User: The target is the YokE-like PH domain-containing protein from Paracholeplasma.

Target sequence: MKFEEQLKQDGFVDERNLWVTAVIKNNAGVWFGAIGAGIASISKTRLISIKGTTVYILKPEKKVLKQVIQFELHELKKFQVKNAFFGIEYSLKIETIDFKEAYNINARKKVLKEMATIINNK

Starting minibinder: QSFAKSPAAIEVLLNIYDQKLEAFENEHPKIFRKEFRKALEKDADGIAKIVKKLYDLGLLWFLDKSKFSPEKQKILDKILN

Predicted complex (target, then binder):
Amino acid sequence: MKFEEQLKQDGFVDERNLWVTAVIKNNAGVWFGAIGAGIASISKTRLISIKGTTVYILKPEKKVLKQVIQFELHELKKFQVKNAFFGIEYSLKIETIDFKEAYNINARKKVLKEMATIINNK
Amino acid sequence: QSFAKSPAAIEVLLNIYDQKLEAFENEHPKIFRKEFRKALEKDADGIAKIVKKLYDLGLLWFLDKSKFSPEKQKILDKILN
């Protein structure tokens, strides 16, 4: 099942269809991360979505989307998008009181920018 | 003895990378794929061990063995055994 269909079925998106695939940045074993990033990143892959005013971070596992965390838009201290590699790869930093994580994002980049606009225009 | 000296084994591992990109609806620039191929040519055995660990953990749910030729399926079975 495609992620979009599963996100809709499980109630993690609304009509705006705001979701992206993200890979957690990892400093441990920089060489390992660089070499194995293509395959080893499977365990570090997340889906980040917005439904209403709620942001979800999900882990895809064997046709199941496990919720890692959710938070409301007003809980966000940071949702910072930076162009990391000439528009090819984007870096995303998310911060709340209890959560701080950075990601690399290589797909749905227009959607990522739309999410950032929505979040940062409050 | 070593997957690094098997062009077919390298292509199998590279195909798994391609299937992951499709399954996760993610795009990597061609330079990342080229760098991954270089890493495979240098240490396919190490990457194959990572693949086996991920497989044993059930994390390669997207892996479609039928997309490989019979010869490559035998190589895949060696990697995953």

Model: All structures and outcomes here are computed predictions, not laboratory measurements.

User: What do the binder swaps E25K and F32Y do?

Model: They are expected to hurt. In the starting design, our template, loop residue E25 touches target F3 and hydrogen-bonds to its backbone, while F32 in helix 2 grazes target E89. The variant has no reliable pose, and neither swap can be singled out.

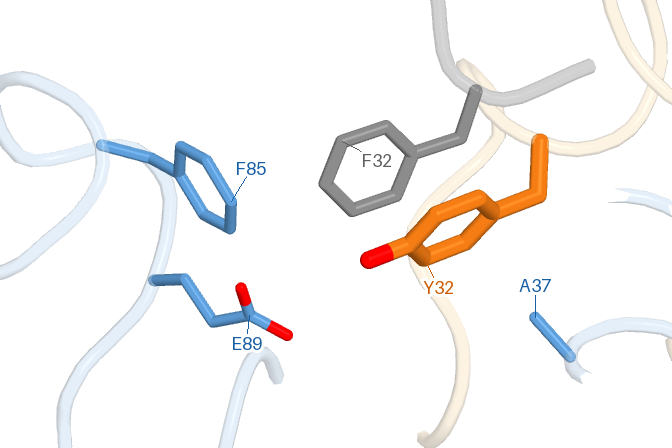
F32Y near target A37, F85 and E89, with the old side chain gray, the new one orange and target residues blue. These views use one predicted model apiece and draw its polar contacts as dashes; the discussion ignores those that don't recur across predictions.

User: And F32Y with A39L?

Model: The predicted effect is neutral, so the template stays. Y32 lies against target A37, F85 and E89, hydrogen-bonding to E89 as phenylalanine cannot. L39, also in helix 2, meets target I35 just as alanine did. The added contacts bring no net gain.

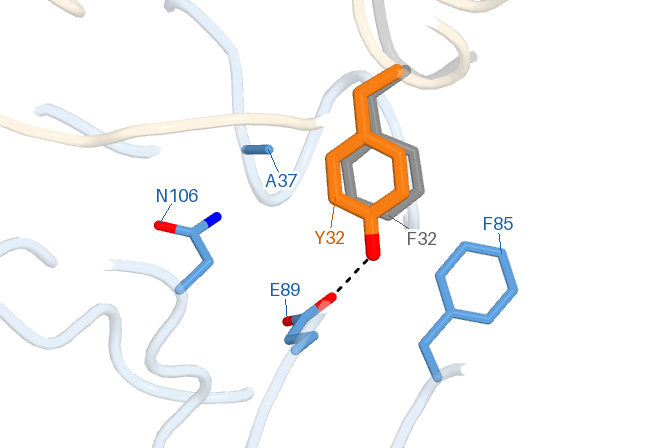
F32Y with target A37, F85, E89 and N106.

User: What about Y17F and L60M?

Model: The score is about level, and neither is kept. In helix 1, F17 retains tyrosine's contacts with target G38 and I39 and adds A37. In the loop, M60 only brushes target I42, as leucine did. Elsewhere, polar contacts are traded, perhaps evenly.

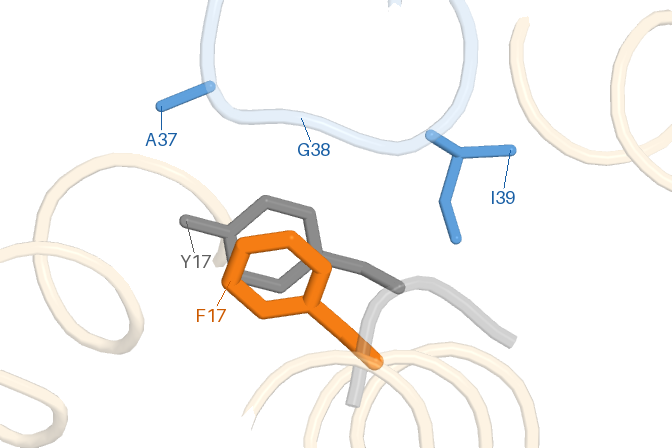
Y17F beside target A37, G38 and I39.

User: How do E25V and F62Y fare?

Model: They are expected to reduce affinity. Valine cannot make E25's side-chain hydrogen bond, and tyrosine adds a hydroxyl to a loop residue resting on hydrophobic target I42. Either could matter, but no dependable pose emerges to show which.

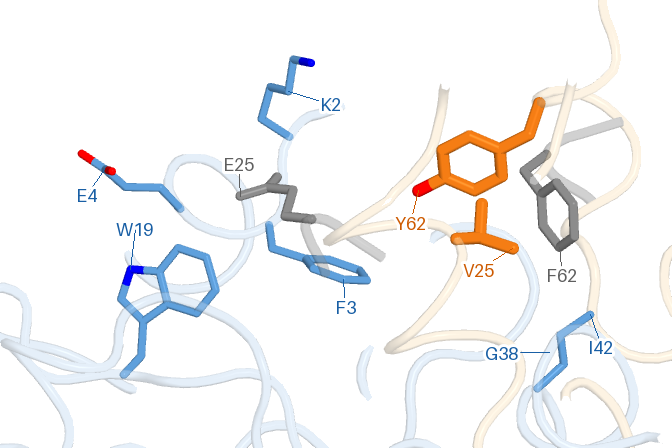
E25V and F62Y laid onto the template's pose, near target F3, W19 and I42.

User: E25S with E27D?

Model: The predicted effect is negative. Both loop side chains shorten: E25 had reached target F3, and E27 had skimmed target N106 and A107. Lost reach is a possible cause, though the variant's placement is uncertain.

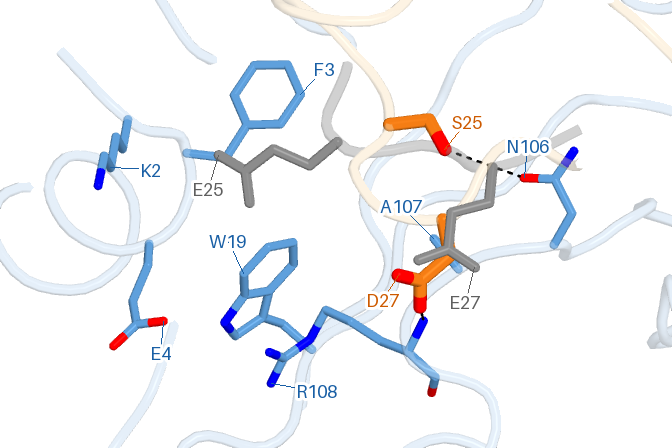
E25S and E27D with target F3, W19, N106 and A107.

User: What comes of P29K and W61F?

Model: Little change in affinity is expected, and the template stands. P29 in helix 2 grazed target I88, while lysine finds no steady partner. Loop residue W61 touched target K62; in a shifted pose, F61 also meets target F3, P60 and E61. Binder K20 loses its hydrogen bond to target S41, so gains and losses may cancel.

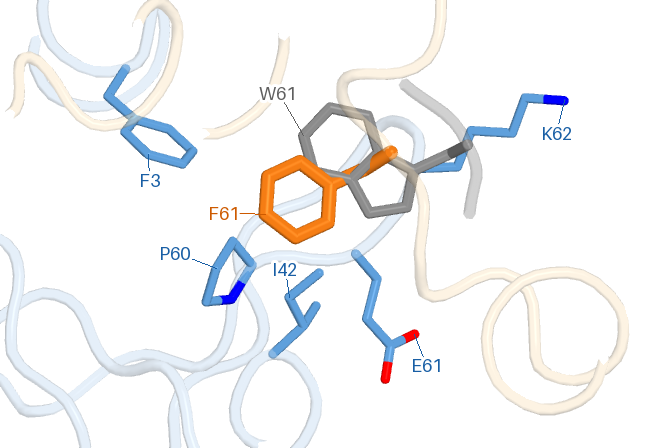
W61F among target F3, P60, E61 and K62.

User: Suppose we combine K20Y and F32Y.

Model: This is expected to enhance affinity greatly, and it becomes the template. The pose shifts. In helix 1, Y20 keeps lysine's contact with target I42 but hydrogen-bonds to target T45 instead of S41. Y32 now lies against target A34, I35, E89 and N106, hydrogen-bonding to the last two. Tyrosine plausibly suits both sites by pairing a broad ring with a polar tip. F32Y brought no gain in earlier pairings, but K20Y is untested alone, so the credit stays shared.

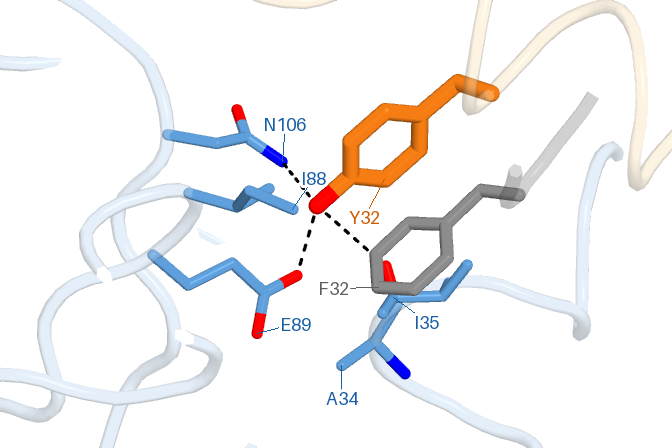
F32Y with target A34, I35, E89 and N106.

User: What happens with E27W and L59R?

Model: They are expected to hurt badly, leaving no reliable pose. In this template, E27 hydrogen-bonds to the target backbone at N106, R108 and K109 and forms a salt bridge with K109. Tryptophan lacks the charge for that bridge. Arginine, meanwhile, adds charge where loop residue L59 rested on target S43 and E61. Either could be responsible.

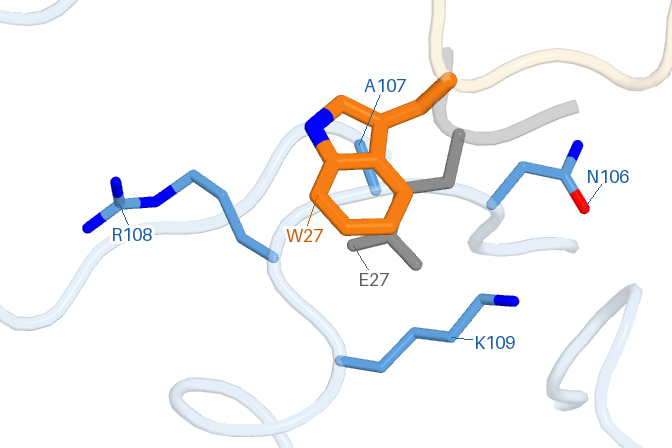
E27W beside target N106, A107, R108 and K109.

User: And F62Y alone?

Model: It is far inferior by the score. F62 sits against target I42, and one added hydroxyl leaves the binder without a trustworthy pose. The spot may be too tight or too nonpolar for it, which would also fit the earlier loss alongside E25V.

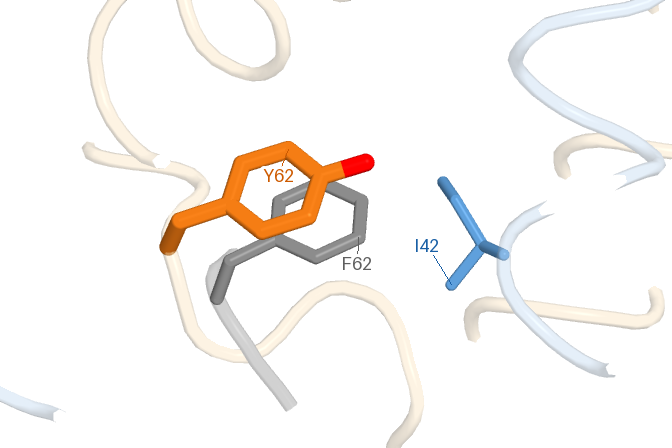
F62Y next to target I42.

User: How about Y20Q with F24M?

Model: The predicted effect is strongly negative. Q20 still touches target I42 but loses the hydrogen bond to T45. F24, in helix 1, covered target T21, A22, V23, T45, N106 and A107; methionine retains only the backbone hydrogen bond to T21. Contact thins at both positions, so the cost cannot be assigned to one.

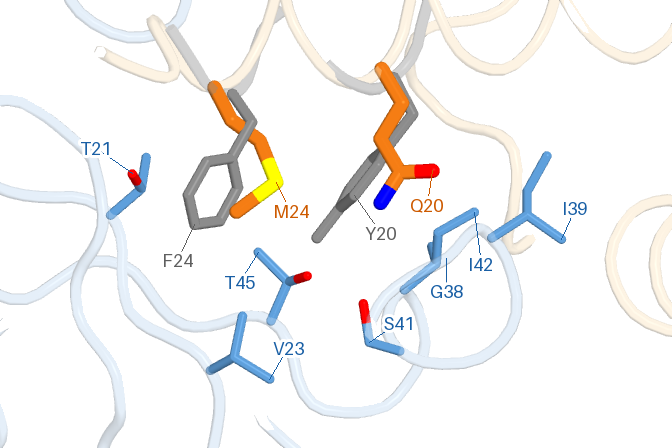
F24M and Y20Q with target T21, V23, I42 and T45.

User: E25H and E27R?

Model: A large reduction in affinity is expected, with no credible pose. E25 only skimmed target W19 and N106 through R108, whereas E27 paired with target K109. Arginine there would probably be repelled by K109, though histidine may contribute too.

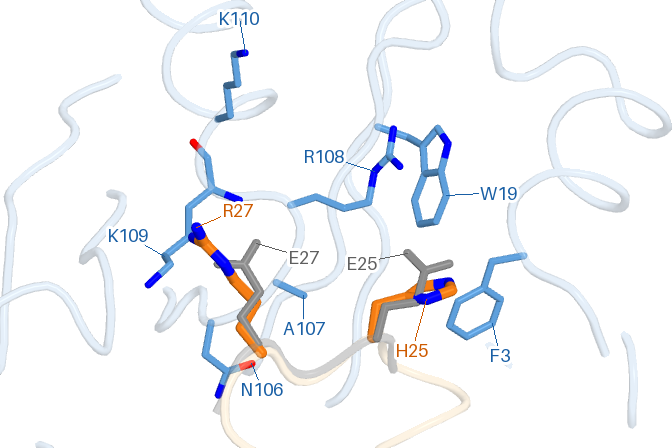
E27R and E25H laid onto the template's pose, near target W19, R108 and K109.

User: What does L60Y do?

Model: It is expected to hurt. Tyrosine presses on target I42, which leucine merely brushed, but binder N26 and E27 lose contacts with target N106. The bulky ring may gain locally while unsettling another part of the interface.

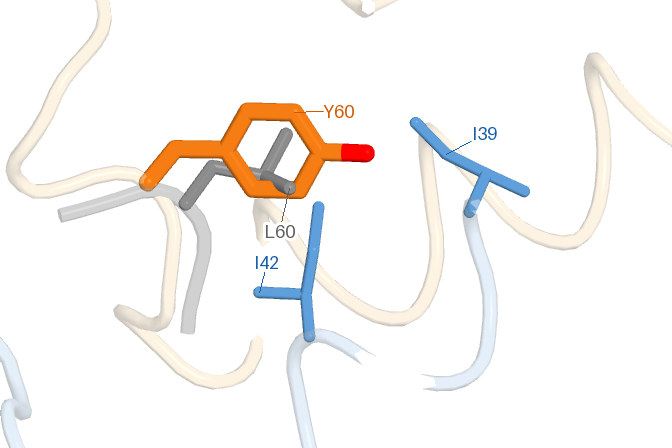
L60Y near target I39 and I42.

User: And L57Y with L60Q?

Model: The pair is inferior by the score. In helix 3, Y57 rests on target E61, which leucine only grazed. Q60 leaves target I42 for K63, making a backbone hydrogen bond. Binder F24 gains target F3 but loses A22, V23 and A107. These exchanges do not clearly explain the decline.

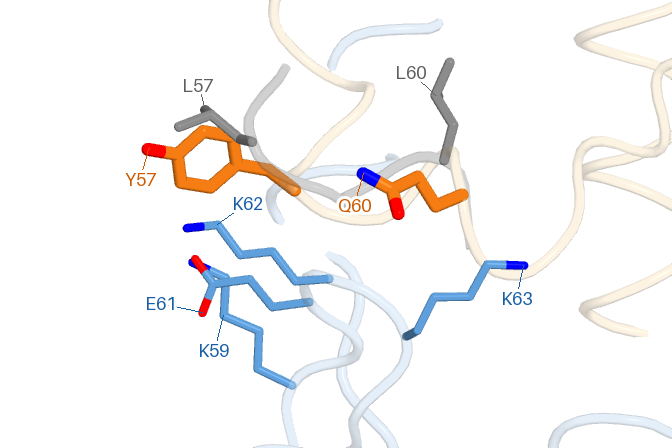
L57Y and L60Q near target E61, K62 and K63, with the old binder laid onto the new pose.

User: What about I16Q and F24D?

Model: They are expected to reduce affinity sharply, and no pose is convincing. I16 in helix 1 had no steady target contact, while F24 covered the patch around target T21 and V23. Burying aspartate's charge there is the likelier problem, though the swaps are not separated.

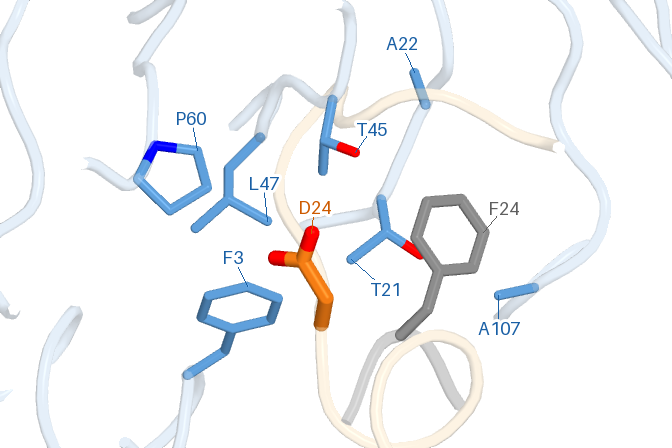
F24D laid onto the template's pose, near target T21, A22, T45 and A107.

User: E27D together with Y32G?

Model: The predicted effect is heavily negative. Aspartate keeps the charge but may fall short of target R108 and K109. Glycine removes the side chain that bonded to target E89 and N106, and could loosen helix 2. With no reliable pose, both remain conjectures.

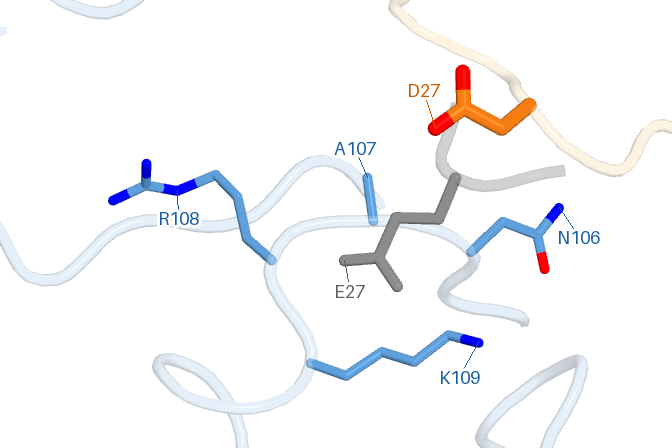
E27D with target N106, A107, R108 and K109.

User: How do A39K and L60A compare?

Model: They roughly tie with the template, which stays. K39 reaches target A37 and G38, where alanine had no steady contact. A60 gives up leucine's faint touch on target I42, while binder L54 gains target I42 and S43. Neither swapped position seems to carry much of the interface.

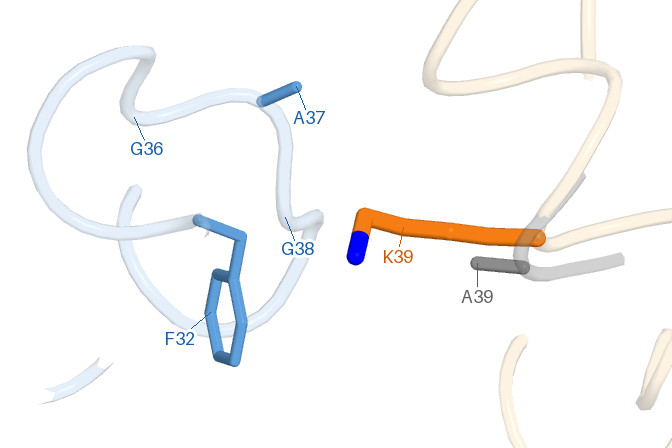
A39K near target F32, G36, A37 and G38.

User: What about N26A?

Model: It is expected to help, and is carried forward. This loop residue loses its hydrogen bond to target N106, and alanine only brushes target T21 and A107. The pose shifts, however: binder Y20 now packs against target T45, F24 trades some contacts for target P60, and E25 regains its bond to target F3. The smaller side chain may let its neighbours settle better.

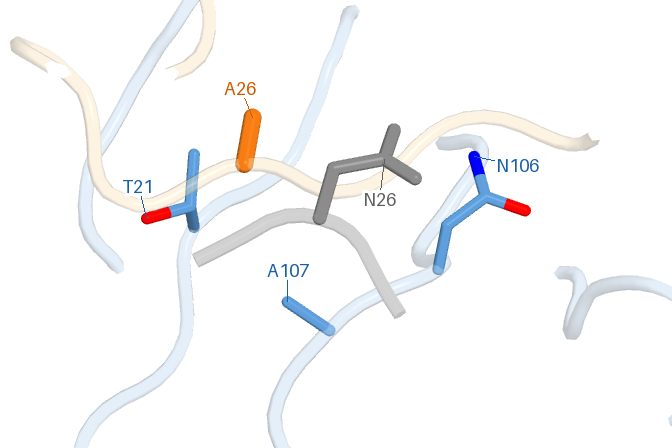
N26A with target T21, N106 and A107.

User: And F24L with I47N?

Model: The pair is superior by the score and becomes the template. L24 keeps the backbone hydrogen bond to target T21 and packs against it, giving up phenylalanine's contacts with target F3, T45 and P60. N47 in helix 3 grazes target I39, as isoleucine did. As the pose shifts, binder E25 leaves target F3, while E27 engages target N106, R108 and K109. That may explain the gain, but neither swap is isolated.

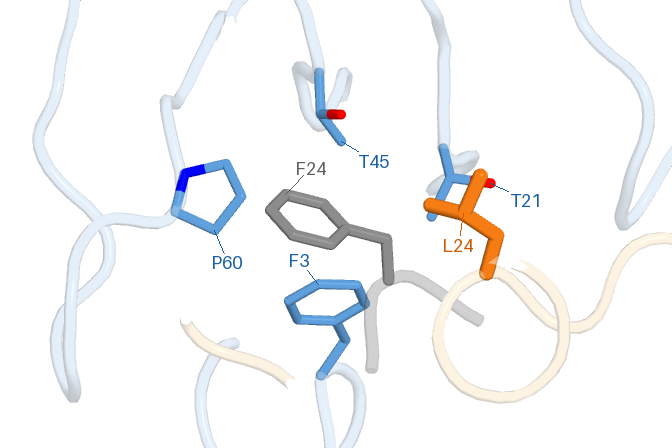
F24L among target F3, T21, T45 and P60.

User: Which design is best overall?

Model: The one carrying K20Y, F24L, N26A, F32Y and I47N. It is far superior to the start by the score, and its interface is predicted with confidence.

Final sequence: QSFAKSPAAIEVLLNIYDQYLEALEAEHPKIYRKEFRKALEKDADGNAKIVKKLYDLGLLWFLDKSKFSPEKQKILDKILN

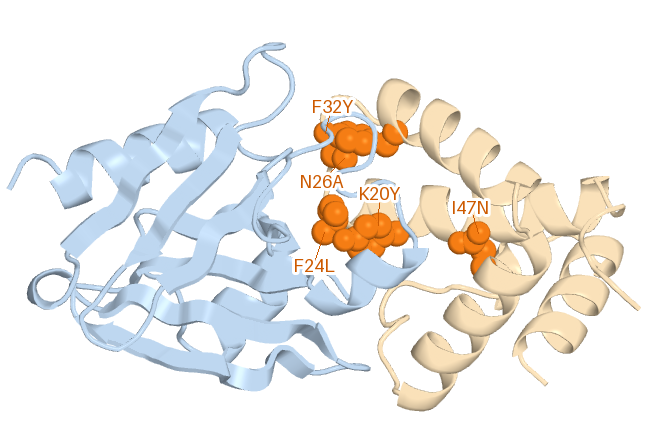
The final complex, with the target pale blue, the binder pale orange and side chains that differ from the start as orange spheres.

User: What does this target want from a binder?

Model: The predictions favor hydrophobic cover for target I39 through S43, supplied by binder F36, I50, V51, L54, L59 and F62, with W61 against target F3, T45 and P60. Around it they favor tyrosines at binder positions 20 and 32, hydrogen-bonding to target T45 and E89, and glutamate at 27 to pair with target K109. Binder position 26 does better with alanine than asparagine. Position 24, against target T21, accommodates leucine or phenylalanine.

They disfavor tyrosine at binder positions 60 and 62, especially 62. Replacing binder E25 or E27, or putting methionine or aspartate at 24, also looks risky, though that evidence comes only from paired swaps.